# Shaping a nanobody against a Vibrio DUF386 protein

The target is a DUF386 domain-containing protein from Vibrio: MIFGHISQPDKCVIPASILTALEFLTSRDLDNLETGRHDINGDLMFVNVMSFDTAHEDEKLAEVHKEYIDLQVLIHGEEKIQFALKSQQHIAETEYNANDDFYLVSSMDSPSSLALTPGCFAVFFPEQPHKPGCCLQLPQHIKKAVVKIHKTLLS

The starting nanobody, numbered sequentially like the target, is: DVQLVESGGGLVQAGGSLRLSCAASGFTFSKYNMYWGRQAPGKGREWVSGISRNGDKTYYADSVKGRFTISRDNAKNTLYLQMNNLKPEDTALYYCARIDVNPPSFQYWGQGTQVTVSS

Every structure and outcome here is a computed prediction, with nothing measured in a lab.

## The three CDR loops

Is binding stronger or weaker with the nanobody changes Asn33→Gln/Arg53→Asn/Val101→Ile? Weaker, by prediction. They lengthen an amide in CDR1, remove a positive charge from CDR2 and enlarge a hydrophobic side chain in CDR3. Neither design can be placed reliably on the target, so contacts cannot explain the difference. The start remains the template, the best design so far, on which each variant is built.

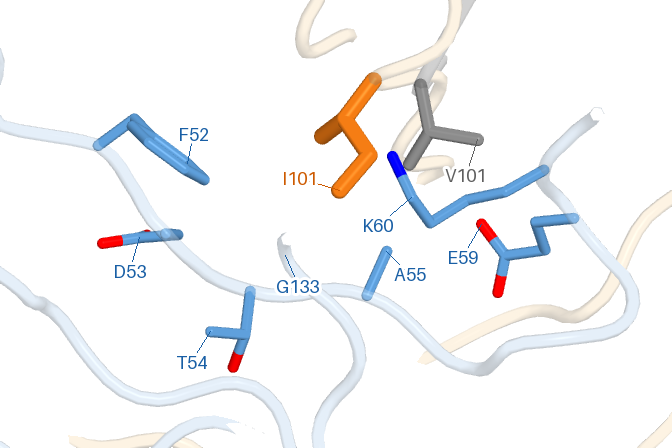
Val101→Ile, with the old side chain in gray, the new in orange, and target residues including Ala55, Glu59 and Lys60 in blue. These views use one predicted model apiece and draw its polar contacts as dashes; the discussion ignores those that don't recur across predictions.

Might Tyr59→Asn/Val101→Ile/Asn102→Phe bind more poorly? Yes, poorer binding is expected. CDR2 loses an aromatic ring and CDR3 becomes more hydrophobic, but again no dependable complex emerges to interpret.

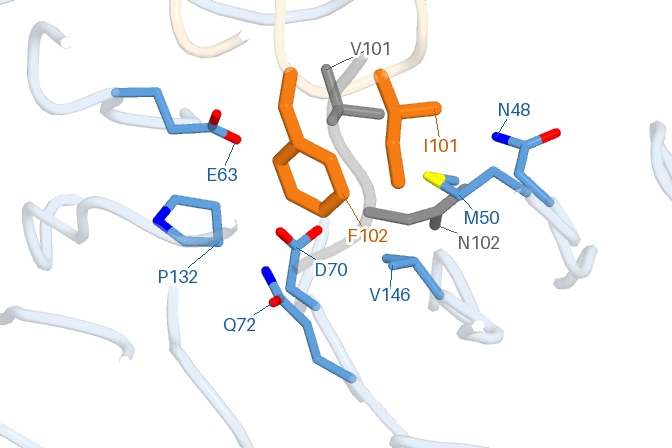
Asn102→Phe and Val101→Ile near target Met50, Glu63 and Pro132, with the old binder laid onto the new pose.

In what direction, if any, would Asn33→Lys/Tyr59→Leu/Val101→Asn move binding? Downward, the prediction says. With one change in each loop and still no settled position on the target, the cause is unclear.

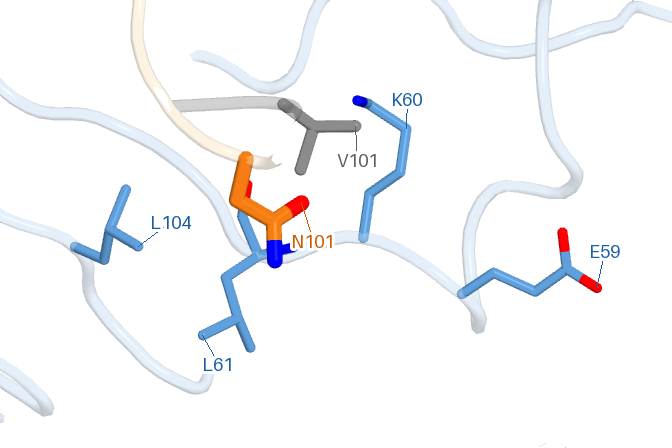
Val101→Asn near target Glu59, Lys60 and Leu61, with the old binder laid onto the new pose.

Does Ile99→Phe bind more tightly or more loosely than the template? Far more tightly, as modelled. The nanobody now docks convincingly, with CDR3's Phe99 lying against target Ala55 and Glu59. A flat ring probably covers this surface better than branched isoleucine can. This variant becomes the template.

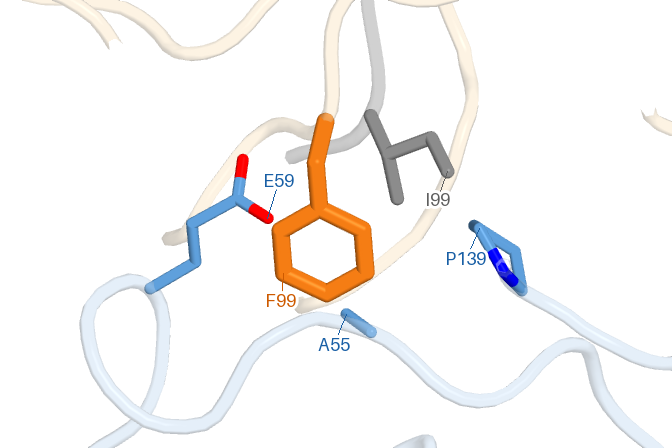
Ile99→Phe with target Ala55, Glu59 and Pro139.

## Around target Glu59 and Pro139

Which word fits the binding of Tyr35→Thr/Arg53→Gly/Phe106→Gln, stronger or weaker? Weaker, by a large predicted margin. In the template, CDR1's Tyr35 hydrogen-bonds to target Glu59 and rests against it and Pro139. CDR2's Arg53 forms a salt bridge with target Asp58, and CDR3's Phe106 covers target Asp53 and Pro139. Replacing all three leaves no reliable docking, though the blame cannot be divided among them.

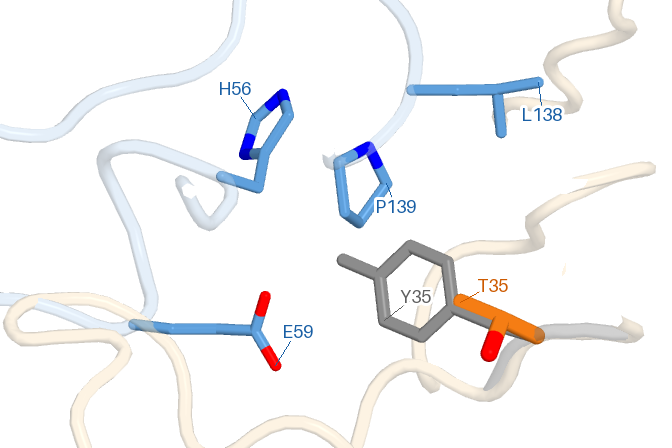
Tyr35→Thr near target His56, Glu59 and Pro139, with the variant laid onto the earlier pose.

Should we expect poorer binding from Tyr59→Arg/Phe99→Gln/Val101→Gly? Yes, it is predicted to be poorer. CDR2's Tyr59 lies against target His56, Gln137 and Leu138. In the variant's different pose, Arg59 keeps only His56 of these and forms salt bridges with target Asp58 and Glu59. Gln99 retains target Ala55 but loses Glu59, and Gly101 trades a faint touch on target Glu59 for a backbone hydrogen bond to Lys60. The new polar contacts apparently fail to repay the lost aromatic packing.

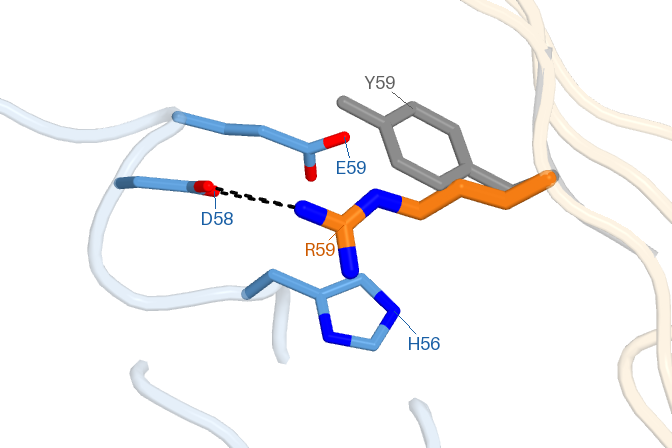
Tyr59→Arg with target His56, Asp58 and Glu59, the old binder laid onto the new pose.

Which way, if at all, would Phe106→Lys move binding? Upward, in the prediction. The ring's contacts with target Asp53 and Pro139 go, and lysine finds no lasting partner. Elsewhere, however, binder Asn33 gains a hydrogen bond to target Glu59, Phe99 reaches target Pro139, and Pro103 meets target Leu104. The benefit may be indirect, with the loops settling better once the ring is gone. Lys106 joins Phe99 in the template.

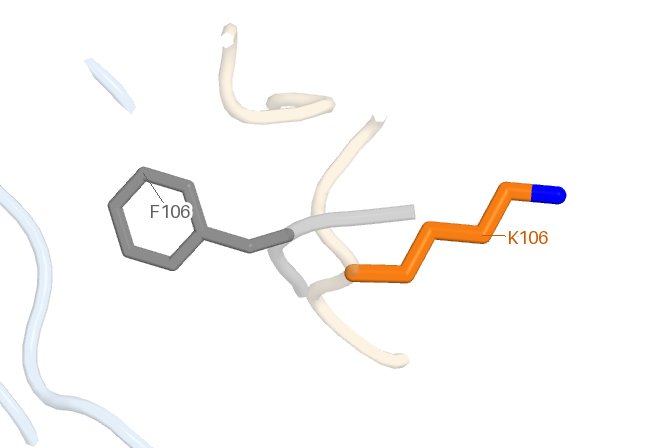
Phe106→Lys, with the old binder laid onto the new pose and no target residue near enough to draw.

## CDR2 and the target's loops

Would Gly50→Tyr hold the target more tightly or more loosely? More loosely, as computed. Gly50 only grazes target Leu138, whereas tyrosine presses against target His56. That added contact does not explain the loss, but a bulky ring may be hard to accommodate where there was no side chain.

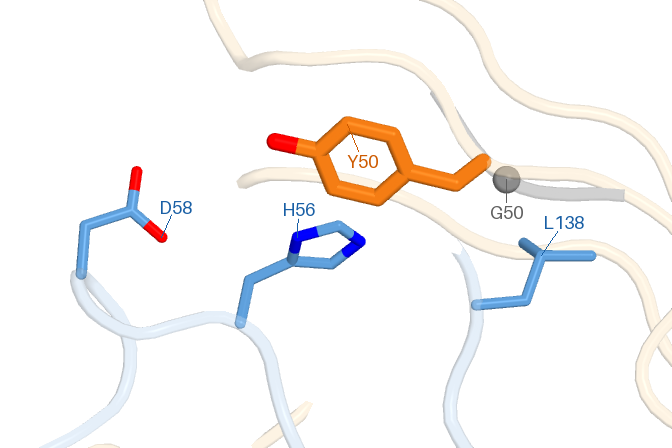
Gly50→Tyr with target His56, Asp58 and Leu138.

Is Tyr59→Thr a stronger or a weaker binder? Much weaker, by prediction. Short, branched threonine keeps none of tyrosine's contacts with target His56, Gln137 and Leu138. The pose shifts, parting framework Trp47 from target Asp53 and binder Pro103 from target Leu104. By spanning two target loops, the ring seems to help position the whole nanobody.

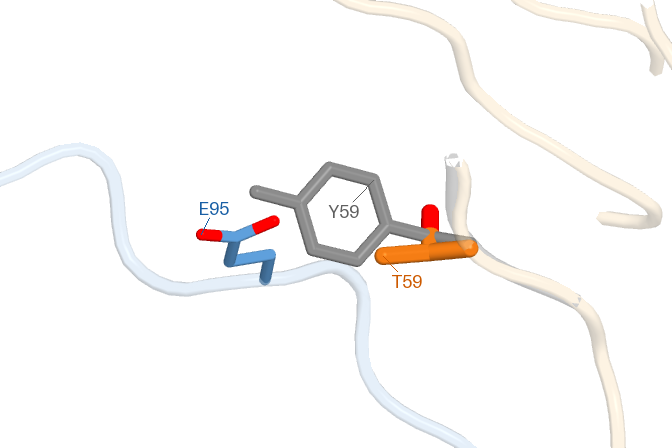
Tyr59→Thr with target Glu95, the old binder laid onto the new pose.

## CDR1 and the target's acidic helix

Might Asn33→Ser bind more poorly? Yes, far poorer binding is expected. Asn33 hydrogen-bonds to target Asp58 and Glu59, while the shorter serine reaches only Glu59. Binder Tyr35 and Phe99 also lose their packing against that glutamate. Binder Lys57 replaces Arg53 in the salt bridge to Asp58, and Val101 gains target Ala55 and Lys60, evidently without making up the difference. Reaching both acids from position 33 may matter.

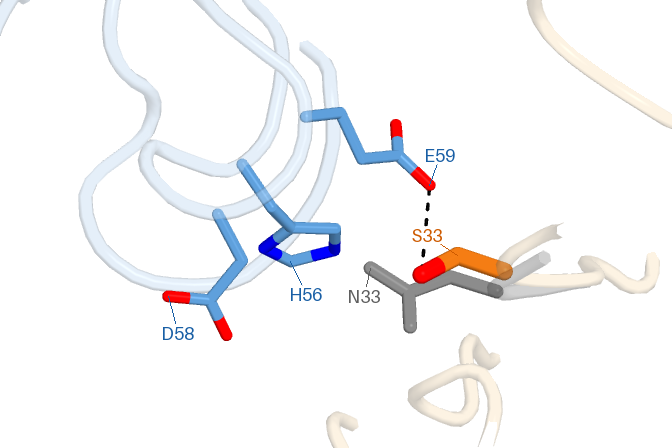
Asn33→Ser with target His56, Asp58 and Glu59.

Where would Asn33→His take binding? Downward, as modelled. Histidine keeps the hydrogen bond to target Asp58 and leans on His56 and Glu59, but no longer hydrogen-bonds to Glu59. Binder Val101 gains target Ala55, while Arg53 loses its salt bridge and Phe99 loses target Ala55 and Glu59. Reaching both acids is apparently not enough by itself.

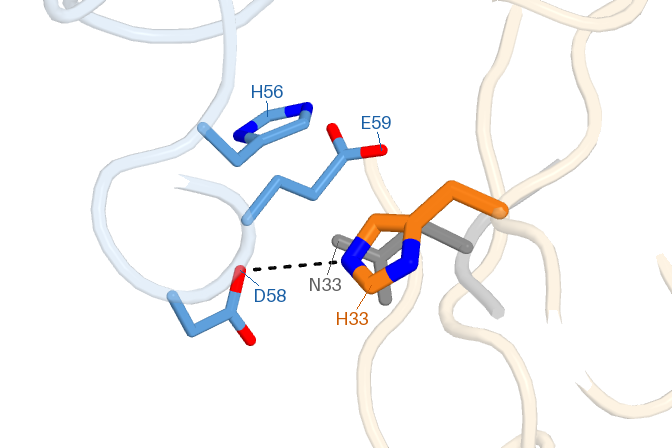
Asn33→His with target His56, Asp58 and Glu59.

Does Tyr35→Ser tighten or loosen binding? It loosens predicted binding greatly. In this template, Tyr35 hydrogen-bonds to target His56 and Glu59 and nestles against both and Pro139. With serine, the nanobody has no dependable placement. Serine keeps a hydroxyl, but presumably cannot deliver it to those partners without the ring's length.

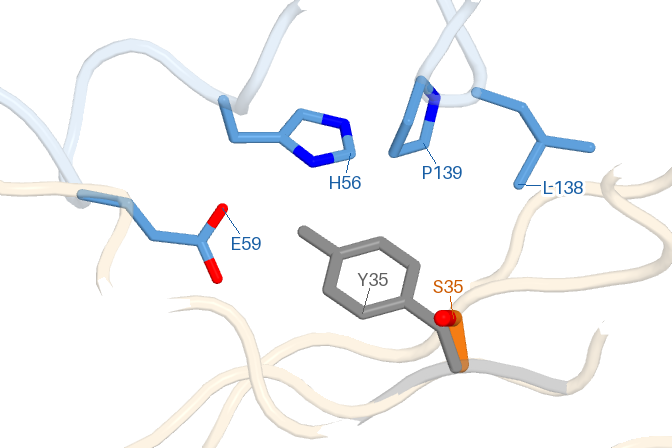
Tyr35→Ser near target His56, Glu59 and Pro139, with the variant laid onto the earlier pose.

## Across the site, from target Asp53 to Leu138

Is binding stronger or weaker with Tyr35→Arg/Phe99→Tyr/Asp100→Asn? Far weaker, the prediction says. In a shifted pose, Arg35 leaves tyrosine's partners for a salt bridge with target Asp53 and a hydrogen bond to the Thr54 backbone. Tyr99 bonds to the target's Asp53 backbone and keeps Ala55, but loses Glu59 and Pro139. Asn100 gives up a faint touch on target Glu59. Binder Lys57 and Tyr59 now bond to target Asp58, while Asn33 and Arg53 lose hydrogen bonds to it. Complementary charges seem a poor substitute for the earlier fit, though no single change is isolated.

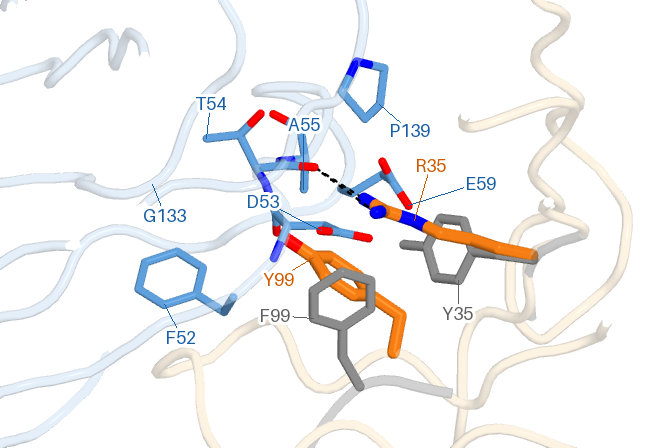
Phe99→Tyr and Tyr35→Arg near target Asp53, Thr54 and Ala55, with the old binder laid onto the new pose.

In what direction, if any, would Gln107→Ala move binding? In neither, as predicted binding stays about level. CDR3's Gln107 only brushes target Asp53, so alanine probably has little to lose by missing it. Binder Ser105 gains a hydrogen bond to the backbone of target Glu59 as Val101 loses contact with that residue. The template keeps Gln107.

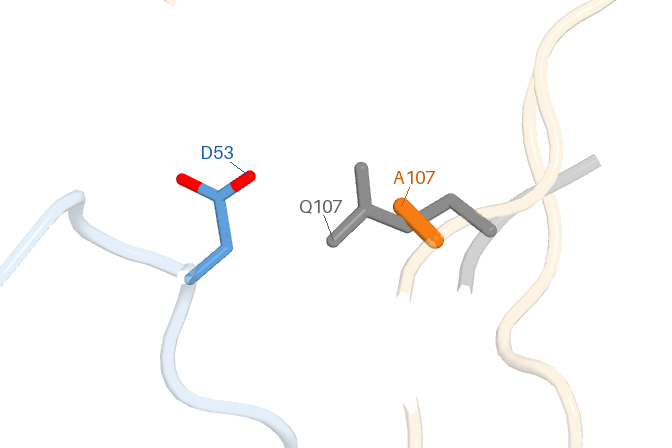
Gln107→Ala with target Asp53.

Would Gly50→Ile/Tyr59→Leu/Pro103→Val bind more tightly or more loosely? More loosely, as computed. Ile50 adds packing against target Leu138 and Pro139, and binder Ser105 meets target Phe52. However, Leu59 misses target His56 and only skims Gln137 and Leu138, Val103 loses target Leu104, and binder Arg53 lets go of target Asp58. The missing tyrosine is a plausible contributor, but all three changes could play a part.

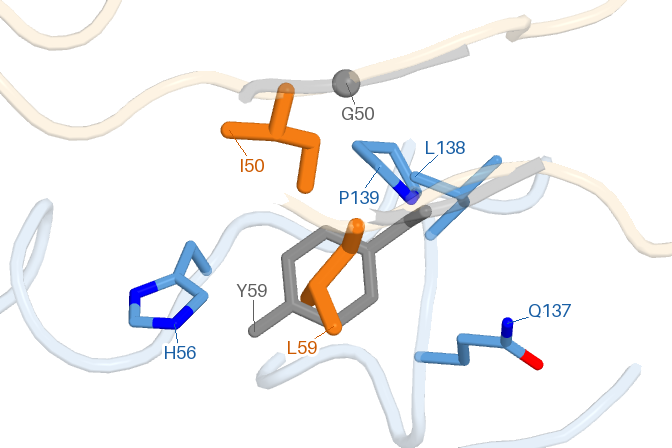
Tyr59→Leu and Gly50→Ile with target His56, Gln137, Leu138 and Pro139.

Which describes binding after Tyr35→Val, stronger or weaker? Much weaker, by prediction, and the docking becomes uncertain. Valine is hydrophobic, but lacks tyrosine's reach and its means of hydrogen bonding to target His56 and Glu59. Taken with serine, this suggests that neither a small polar nor a small greasy residue can stand in here.

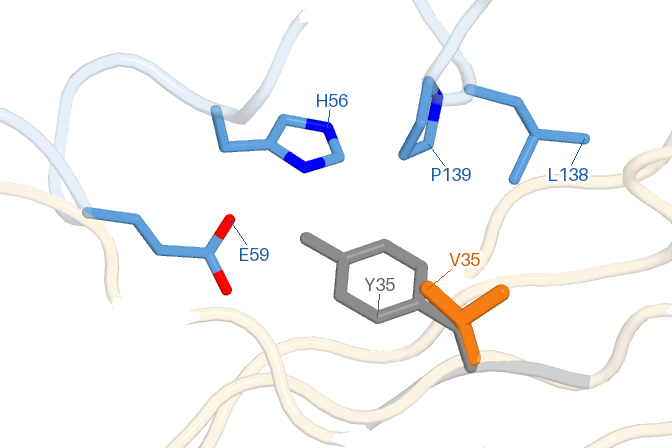
Tyr35→Val near target His56, Glu59 and Pro139, with the variant laid onto the earlier pose.

Might Tyr59→Asn bind more poorly? Yes, poorer binding is expected. Asparagine stays against target Gln137 and Leu138 but loses His56. Keeping part of tyrosine's footprint may be why it costs less than threonine, which keeps none.

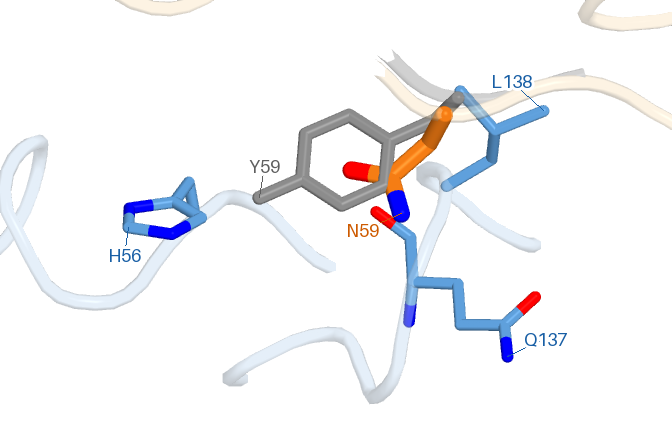
Tyr59→Asn with target His56, Gln137 and Leu138.

Which way, if at all, would Asn33→Tyr/Pro103→Ser/Ser105→Gly move binding? Upward, as modelled. Tyr33 keeps the hydrogen bond to target Asp58, drops the one to Glu59, and spreads across His56, Asp58 and Glu59. In CDR3, Ser103 gives up target Leu104, and Gly105 lightly touches target Phe52 and Asp53 instead of Lys60. Binder Lys57 takes over the salt bridge from Arg53, while Phe99 and Val101 lose their packing against target Glu59. Tyrosine's broader coverage could explain the gain, but the CDR3 changes may share the credit. All three enter the template.

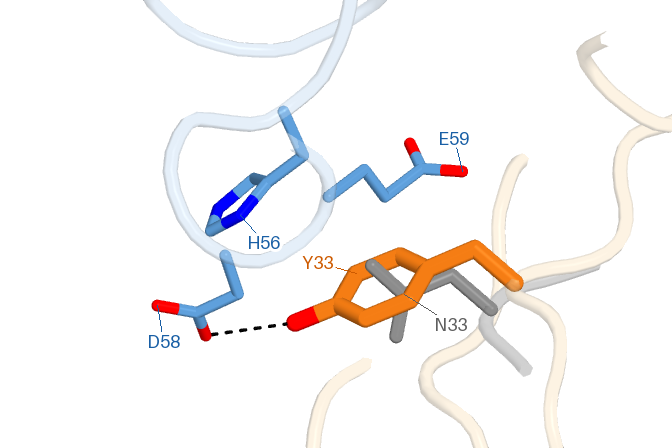
Asn33→Tyr with target His56, Asp58 and Glu59.

## The whole interface

The best design overall carries Asn33→Tyr/Ile99→Phe/Pro103→Ser/Ser105→Gly/Phe106→Lys. It has a confidently modelled interface and is predicted to bind far better than the start.

Its sequence is: DVQLVESGGGLVQAGGSLRLSCAASGFTFSKYYMYWGRQAPGKGREWVSGISRNGDKTYYADSVKGRFTISRDNAKNTLYLQMNNLKPEDTALYYCARFDVNSPGKQYWGQGTQVTVSS

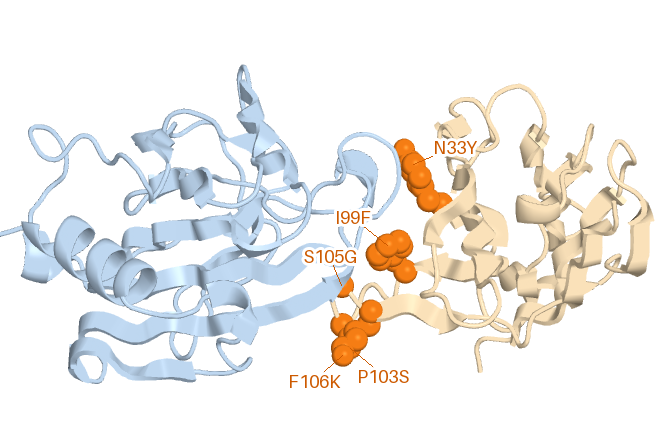
The final complex, with the target in pale blue, the binder in pale orange and side chains that differ from the start as orange spheres.

The predictions favor aromatic side chains over the target's Asp53 to Glu59 stretch and its Gln137 to Pro139 loop. Single changes give the clearest support to three binder residues. Tyr35 hydrogen-bonds to target Glu59 and rests on Pro139, Tyr59 spans target His56, Gln137 and Leu138, and Phe99 covers target Asp53 to Ala55 and Pro139. Tyr33, favored only in combination, adds a ring and a hydrogen bond at the acidic helix. Around them, framework Trp47 lies against target Asp53, Leu138 and Pro139, while the binder's basic Arg53 and Lys57 engage target Asp58.

The predictions disfavor small replacements at binder positions 35 and 59, serine or histidine at 33, and tyrosine in place of Gly50. At 106 they prefer lysine to phenylalanine, and at 107 they tolerate alanine. A ring appears to help only where it fits, and extra salt bridges do not seem worth giving up the central aromatic contacts.